# Side-chain swaps in a minibinder against bacterial Cu-Zn superoxide dismutase

The target was a bacterial Cu-Zn superoxide dismutase.

Target sequence: MANLIWRWITRLGTVLLLMMTLACNQQPTPNAGTAQAILQGTSDPATVAGVVNFKETDAGLEIEANLTQAPDGIHGFHVHESGSCADEGNAAGGHYNPDNVKHGLLVRDGFANAHAGDLGNVEISQGRATYRATLPGLTLSNGDYPIAGRAVILHEKADDFGQPTGNAGGRIGCGTITPTT

Starting minibinder sequence: MKDYPRYYVEIYDRDPETGILTTYQFMVPANEVDLPELSIDDPESVERLEEKYGGNVQAVERV

Folding the sequences together gives this model.
Amino acid sequence: MANLIWRWITRLGTVLLLMMTLACNQQPTPNAGTAQAILQGTSDPATVAGVVNFKETDAGLEIEANLTQAPDGIHGFHVHESGSCADEGNAAGGHYNPDNVKHGLLVRDGFANAHAGDLGNVEISQGRATYRATLPGLTLSNGDYPIAGRAVILHEKADDFGQPTGNAGGRIGCGTITPTT
Amino acid sequence: MKDYPRYYVEIYDRDPETGILTTYQFMVPANEVDLPELSIDDPESVERLEEKYGGNVQAVERV
Repeated sequence: MANLIWRWITRLGTVLLLMMTLACNQQPTPNAGTAQAILQGTSDPATVAGVVNFKETDAGLEIEANLTQAPDGIHGFHVHESGSCADEGNAAGGHYNPDNVKHGLLVRDGFANAHAGDLGNVEISQGRATYRATLPGLTLSNGDYPIAGRAVILHEKADDFGQPTGNAGGRIGCGTITPTT
Repeated sequence: MKDYPRYYVEIYDRDPETGILTTYQFMVPANEVDLPELSIDDPESVERLEEKYGGNVQAVERV
């Protein structure tokens, strides 16, 4: 396990967990689900490499992406409705948008004003990046917004949060969200 | 006050050992850093957020 991933998880995760523990002051729920998406390049698999880990918690769905190869710059990062990466990622369909609402940033804008798959952007530097967010209301298998069996897409350009899908351009990376527990 | 304003916060944090850049995206109420309101243009808001969470604050946006 990379020491850096542990340090980052501990720094932000510890603060979030501590705040949630103090706020709730209750026993943790029994085993939450986990899932993983393996990101690969949509045209040439070697052009994108990464792992996206998902963990259900009392605070919501924790999403941690660890990119080890990708073009530098700011890239839109979204969950798409279908779990197929065929046809250079086009088989994944559109953004996961079960409520048929406008595009936004889910963590900021909530389900009424963002697609349930609207994870925003990740900035890649020297071909690498980590992304971390906790999304209340997202889940893997149950609830109103399950994402297991769908796909994560890394886009060519930044999500500018414009309508209808953020003008993020083509799909350069894709991975199917597969339950691991 | 029970209903503190809530803010979207985005933080970039670069690990000095590896150079890996991490993007953090989360929501906080203003009282989490003992201020009544937050702003990206307020040096105290940024300083307290960076002290508590680390990294470099990129966005502070009221919801």

All structures were modelled, and every effect on binding is a computed estimate that has not been tested by experiment.

## The first strand and its adjoining loop

Round 1 evaluated E17A, at a binder loop position where Glu17 had no persistent contact with the target. This binder was predicted to bind about as strongly as the parent, meaning the best design so far, here the starting sequence. Ala17 was equally uninvolved, which suggested that the charge mattered little, and the swap was not kept.

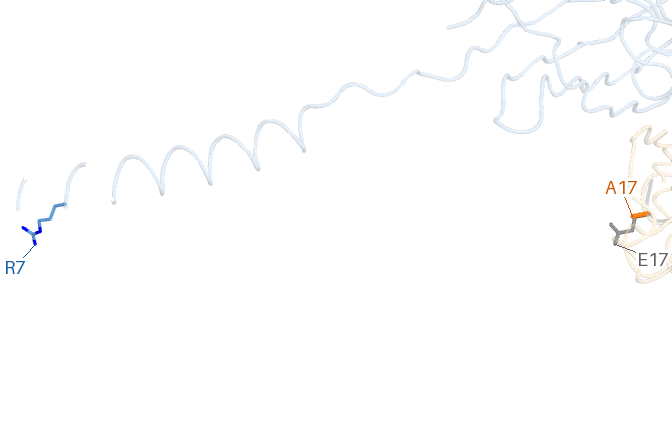
The E17A swap near target Arg7, with the old side chain in gray, the new one in orange and the target residue in blue. In every panel, a dashed line is a polar contact in that particular model; the text goes by what most predictions agree on, which may be fewer bonds.

Round 2 introduced Y12K on the binder's first strand, where Tyr12 only grazed target Glu123. Predicted affinity improved greatly, and the variant became the parent. Lys12 formed a salt bridge with Glu123, while binder Thr22 lost its packing against target Arg132. Pairing a flexible, positively charged side chain with the carboxylate probably more than repaid that loss.

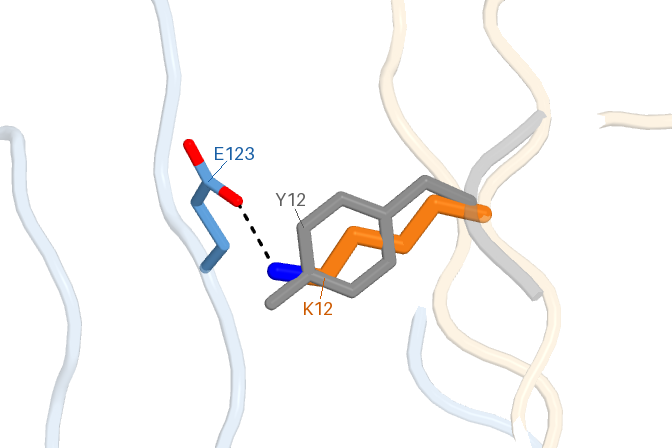
The Y12K swap beside target Glu123.

## Along the second strand

Round 3 combined Q25K/D34G. Binder Gln25 had rested against target Tyr131 and hydrogen-bonded to it, while its backbone paired with target Arg132 and Thr134. Asp34, in a binder loop, had no lasting partner on the target. The double variant was expected to grip the target far less tightly and was dropped.

No reliable bound arrangement emerged, so the new contacts could not be read. A charge at the closely packed position 25 was a plausible cause, but glycine could also have loosened the binder's fold, and the two effects were not separated.

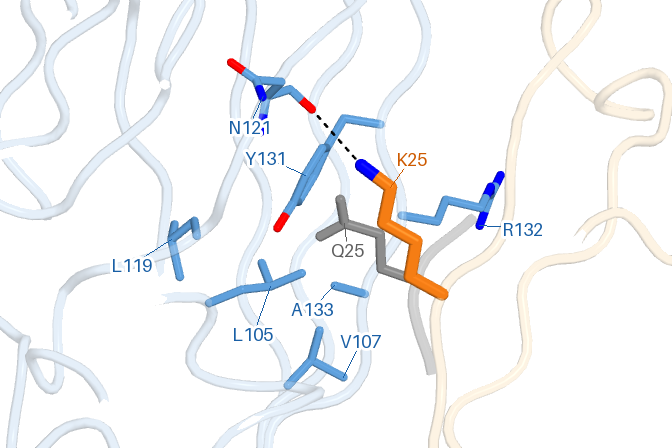
The Q25K swap among target residues including Val107, Tyr131, Arg132 and Ala133.

In round 4, I20N replaced a binder isoleucine that lay against target Arg128 and Ala129. Binding was predicted to be much weaker than the parent's, and Ile20 stayed. Asn20 still touched both residues and reached target Thr130 as well, with hydrogen bonds to Arg128, Thr130 and the backbone of Ala129, but the binder shifted on the target. Polar groups must shed water to make such bonds, so these may have offered little in return for the lost hydrophobic fit.

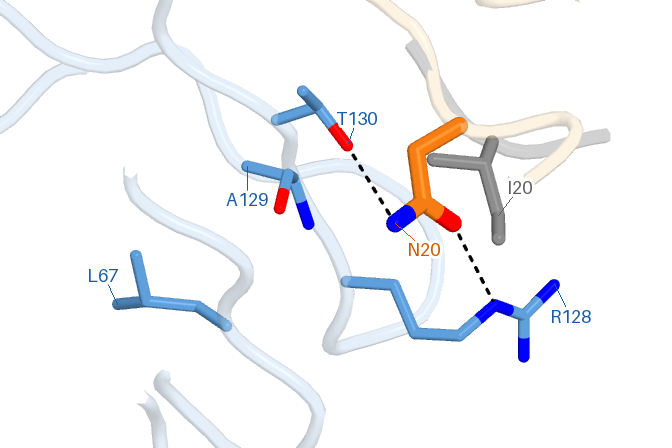
The I20N swap with target Leu67, Arg128, Ala129 and Thr130.

Round 5 paired Y24I/M27I, where binder Tyr24 had leaned on target Arg132 and binder Met27 had only brushed target Val107. This form was modelled as gripping more tightly, and both swaps passed into the parent. Ile24 kept just a faint contact with Arg132, whereas Ile27 settled against Val107, as did binder Gln25. Closer nonpolar packing around Val107 was a likely explanation, perhaps helped by isoleucine's preference for strands, although neither swap could be credited alone.

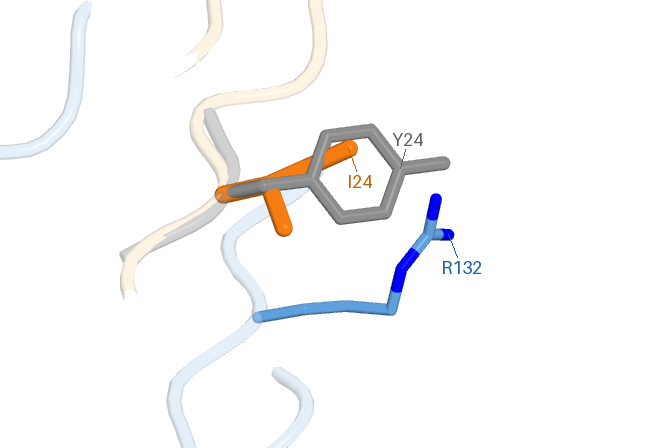
The Y24I swap beside target Arg132.

## The target surface from Glu123 to Arg132

Round 6 applied K12A/I24M to the binder lysine that bridged to target Glu123 and the isoleucine that lightly touched target Arg132. This binder was predicted to bind more weakly than the parent and was set aside. Ala12 had no regular contact with the target, while Met24 packed against Arg132. Loss of the salt bridge probably outweighed any benefit of that packing, though the methionine's own effect was unknown.

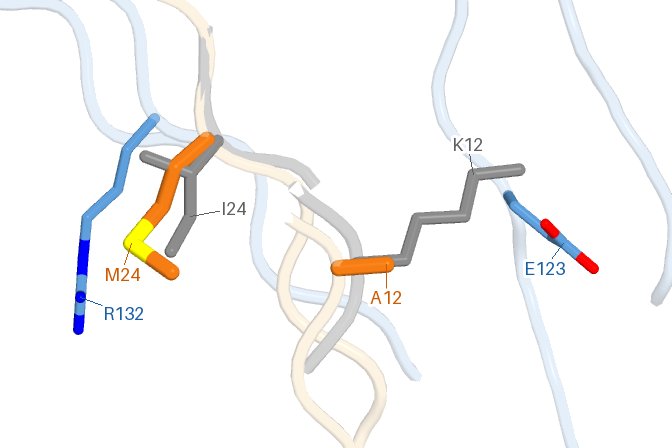
The K12A/I24M swaps with target Glu123 and Arg132.

In round 7, K12Y exchanged the same salt-bridging lysine for the starting tyrosine. Computed affinity worsened, and Lys12 was retained. Tyr12 scarcely reached target Glu123, and binder Arg14 lost its hydrogen bond to target Ser125. This single swap supported the inference that the charge pair remained useful with Ile24 and Ile27 in place.

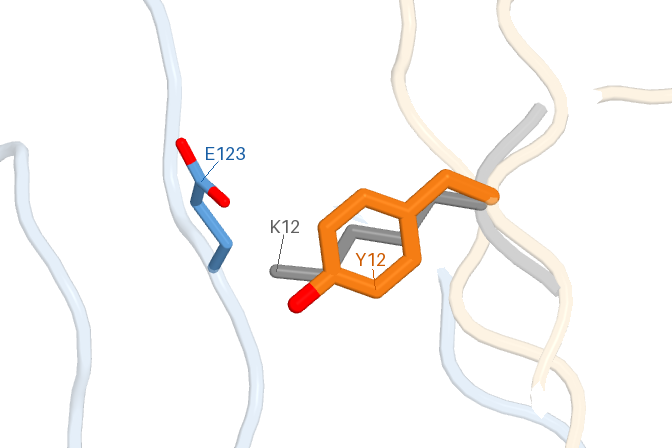
The K12Y swap beside target Glu123.

Round 8 tested I20Y, again replacing the binder side chain seated on target Arg128 and Ala129. The tyrosine form was predicted to hold the target far less tightly and was discarded. Tyr20 lay against Arg128 and hydrogen-bonded to it, but no longer packed against Ala129. The long, flat ring apparently fitted this site less well than a compact aliphatic group.

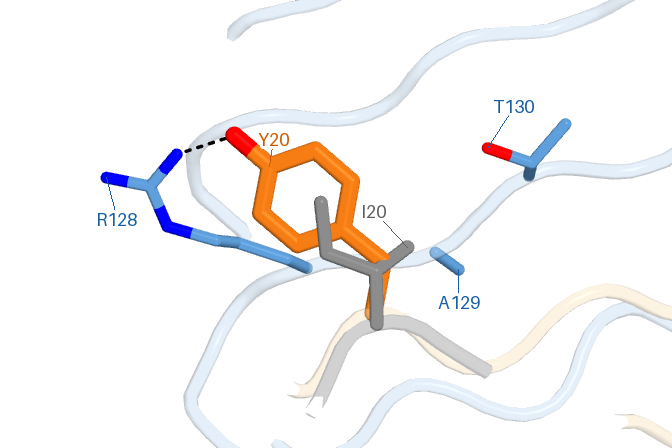
The I20Y swap with target Arg128, Ala129 and Thr130.

Round 9 evaluated T23H in the binder's second strand. Thr23 had shared backbone hydrogen bonds with target Thr130 and Arg132 and had rested against target Tyr131. Modelled binding was weaker than the parent's, so threonine remained. His23 preserved the backbone pairing but lost the Tyr131 packing, and the hydrogen bond from binder Gln25 to Tyr131 also disappeared. The larger imidazole probably could not sit beside that ring as threonine had.

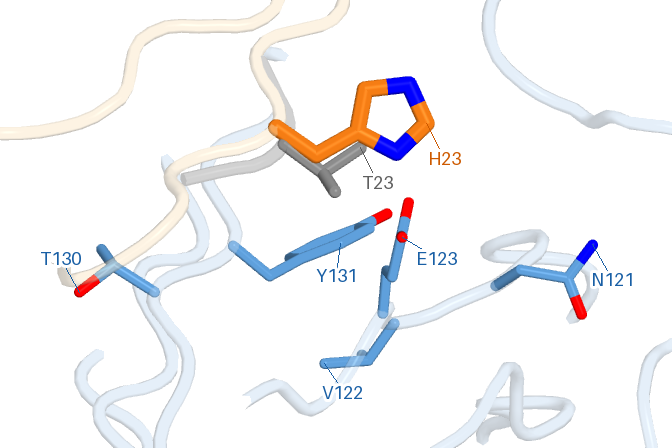
The T23H swap with target Asn121, Val122, Glu123, Thr130 and Tyr131.

In round 10, I20R altered the binder's contact with target Arg128 and Ala129 once more. Predicted affinity fell, and the parent was unchanged. Arg20 packed against Ala129 and hydrogen-bonded to the target backbone at Leu67 and Ala129, but gave up the packing on Arg128. Asparagine, tyrosine and arginine had thus all added hydrogen bonds and all fared worse, suggesting that isoleucine's shape and nonpolar surface mattered more. The contacts did not explain why arginine cost the least.

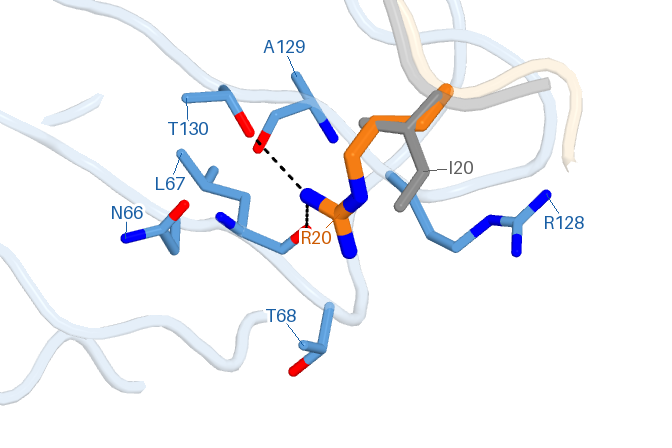
The I20R swap among target residues including Leu67, Arg128 and Ala129.

Round 11 placed T18D in the binder loop, where Thr18 made glancing contact with target Arg128. This form was expected to grip about as tightly as the parent and was not carried forward. Asp18 hydrogen-bonded to Arg128 through its backbone, and no salt bridge appeared. Threonine had made the same bond in the starting design, so the new side chain probably added little.

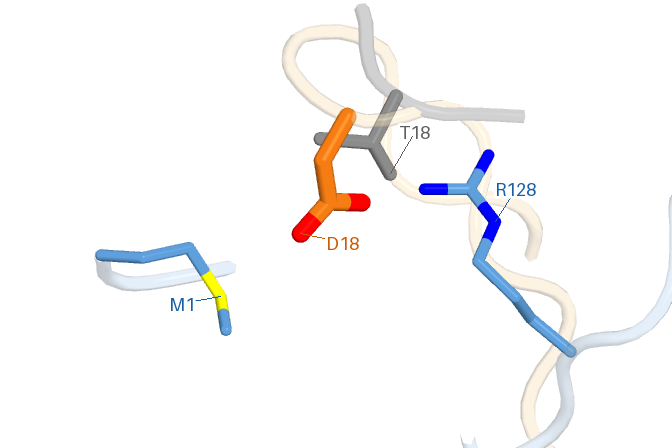
The T18D swap with target Met1 and Arg128.

In round 12, K12E reversed the charge of the binder residue paired with target Glu123. This binder was predicted to bind far more weakly than the parent and was rejected. Glu12 brought its carboxylate close to that of Glu123, presumably turning attraction into repulsion. The position 12 series fitted an electrostatic reading, with positive lysine favored, neutral tyrosine poorer and negative glutamate poorest.

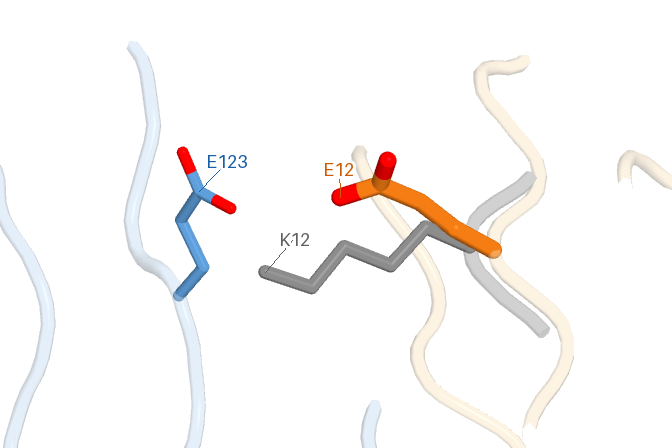
The K12E swap beside target Glu123.

## The target's Val107 patch and the binder's third strand

Round 13 combined Y8D/V63Q. Tyr8, on the binder's first strand, had covered target Leu105, Val107 and Arg108, while the binder's terminal Val63 only skimmed Arg108. Computed affinity dropped sharply, and neither swap was kept. The variant could not be placed on the target with confidence. Replacing a broad aromatic ring with a small charged group on a largely nonpolar patch seemed the likelier cause, but a contribution from V63Q could not be excluded.

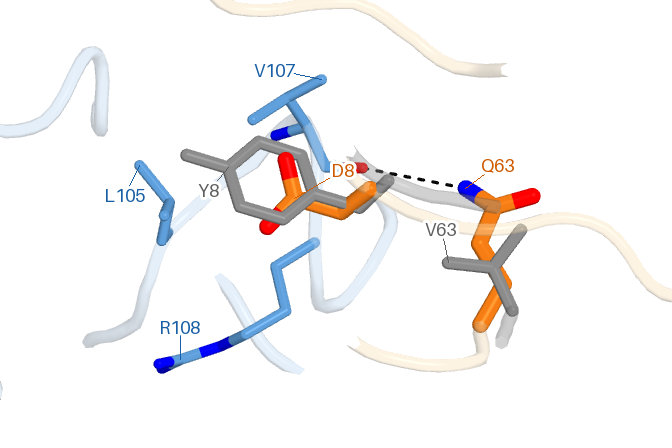
The Y8D/V63Q swaps with target Leu105, Val107 and Arg108.

Round 14 tested Q25L, where binder Gln25 lay against target Val107, hydrogen-bonded to target Tyr131 and paired through its backbone with target Arg132 and Thr134. The leucine form was predicted to grip more tightly and became the parent. Leu25 retained the backbone pairing and nestled among target Val107, Tyr131 and Ala133. Filling this hydrophobic site was apparently worth more than the glutamine's side-chain hydrogen bond, a reading also consistent with the result for the variant carrying Lys25.

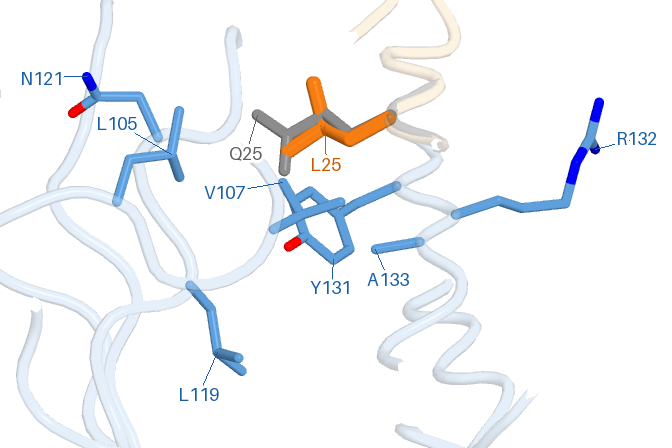
The Q25L swap among target residues including Val107, Tyr131 and Ala133.

Round 15 evaluated F26I at the next position on the binder's second strand, where Phe26 hardly touched target Val107. Predicted binding was about as strong as the parent's, and phenylalanine stayed. Ile26 made only marginal contact with target Val107 and Thr134. Side chains alternate between the faces of a strand, so this one probably pointed away from the patch occupied by binder Leu25 and Ile27.

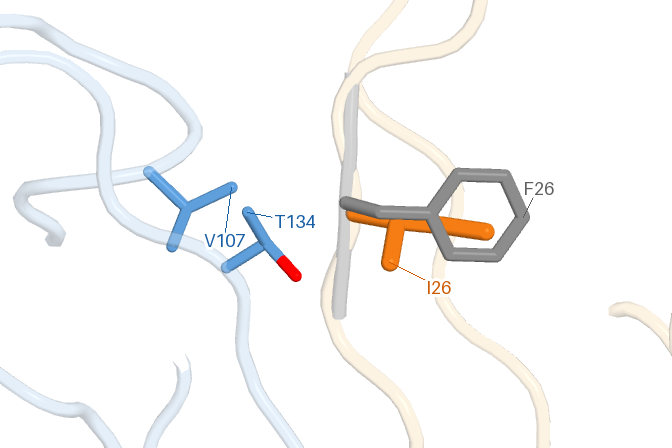
The F26I swap with target Val107 and Thr134.

Round 16 introduced Q58M on the binder's third strand, where Gln58 had no sustained contact with the target. Modelled affinity was essentially maintained, and the swap was not adopted. Met58 likewise stayed clear of the target, which probably explained the lack of effect.

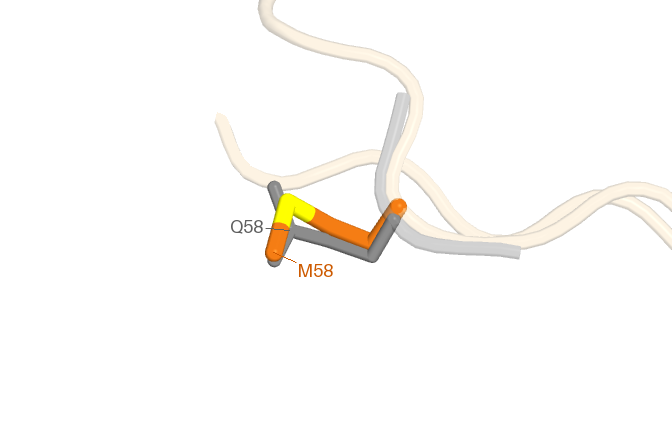
The Q58M swap, with no target residue near enough to be drawn.

## The interface as a whole

The best design was the parent from round 14, which carried Y12K/Y24I/Q25L/M27I relative to the start. It was predicted to bind far more strongly than the starting design, and its interface was modelled with confidence.

Final minibinder sequence: MKDYPRYYVEIKDRDPETGILTTILFIVPANEVDLPELSIDDPESVERLEEKYGGNVQAVERV

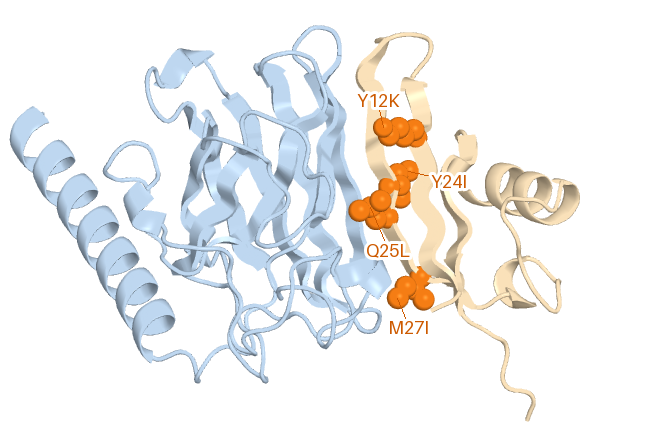
The final complex, with the target in pale blue, the binder in pale orange and the side chains that differ from the start as orange spheres.

The predictions favored a binder whose second strand paired with the target backbone, joining binder positions 21, 23 and 25 to target Thr130, Arg132 and Thr134. Along that strand they favored compact side chains: Ile20 against target Arg128 and Ala129, Thr23 against target Tyr131, and Leu25 among target Val107, Tyr131 and Ala133. Binder Ile27 and Tyr8 extended the nonpolar cover around Val107, and binder Ile24 lay against Arg132, although these positions were only ever changed alongside another. The clearest charge preference was for lysine at binder position 12, opposite target Glu123. Nearby, binder Arg14 hydrogen-bonded to target Ser125, but it was never varied.

The models disfavored neutral and especially acidic replacements at binder position 12, polar or bulky residues at 20, and histidine at 23. Paired swaps also cautioned, less directly, against charges at 8 and 25, while the swaps tried at 17, 18, 26 and 58 made little difference. Overall, the predictions rewarded a complementary charge and close hydrophobic packing around intact backbone pairing, and extra hydrogen bonds did not make up for a poorer fit.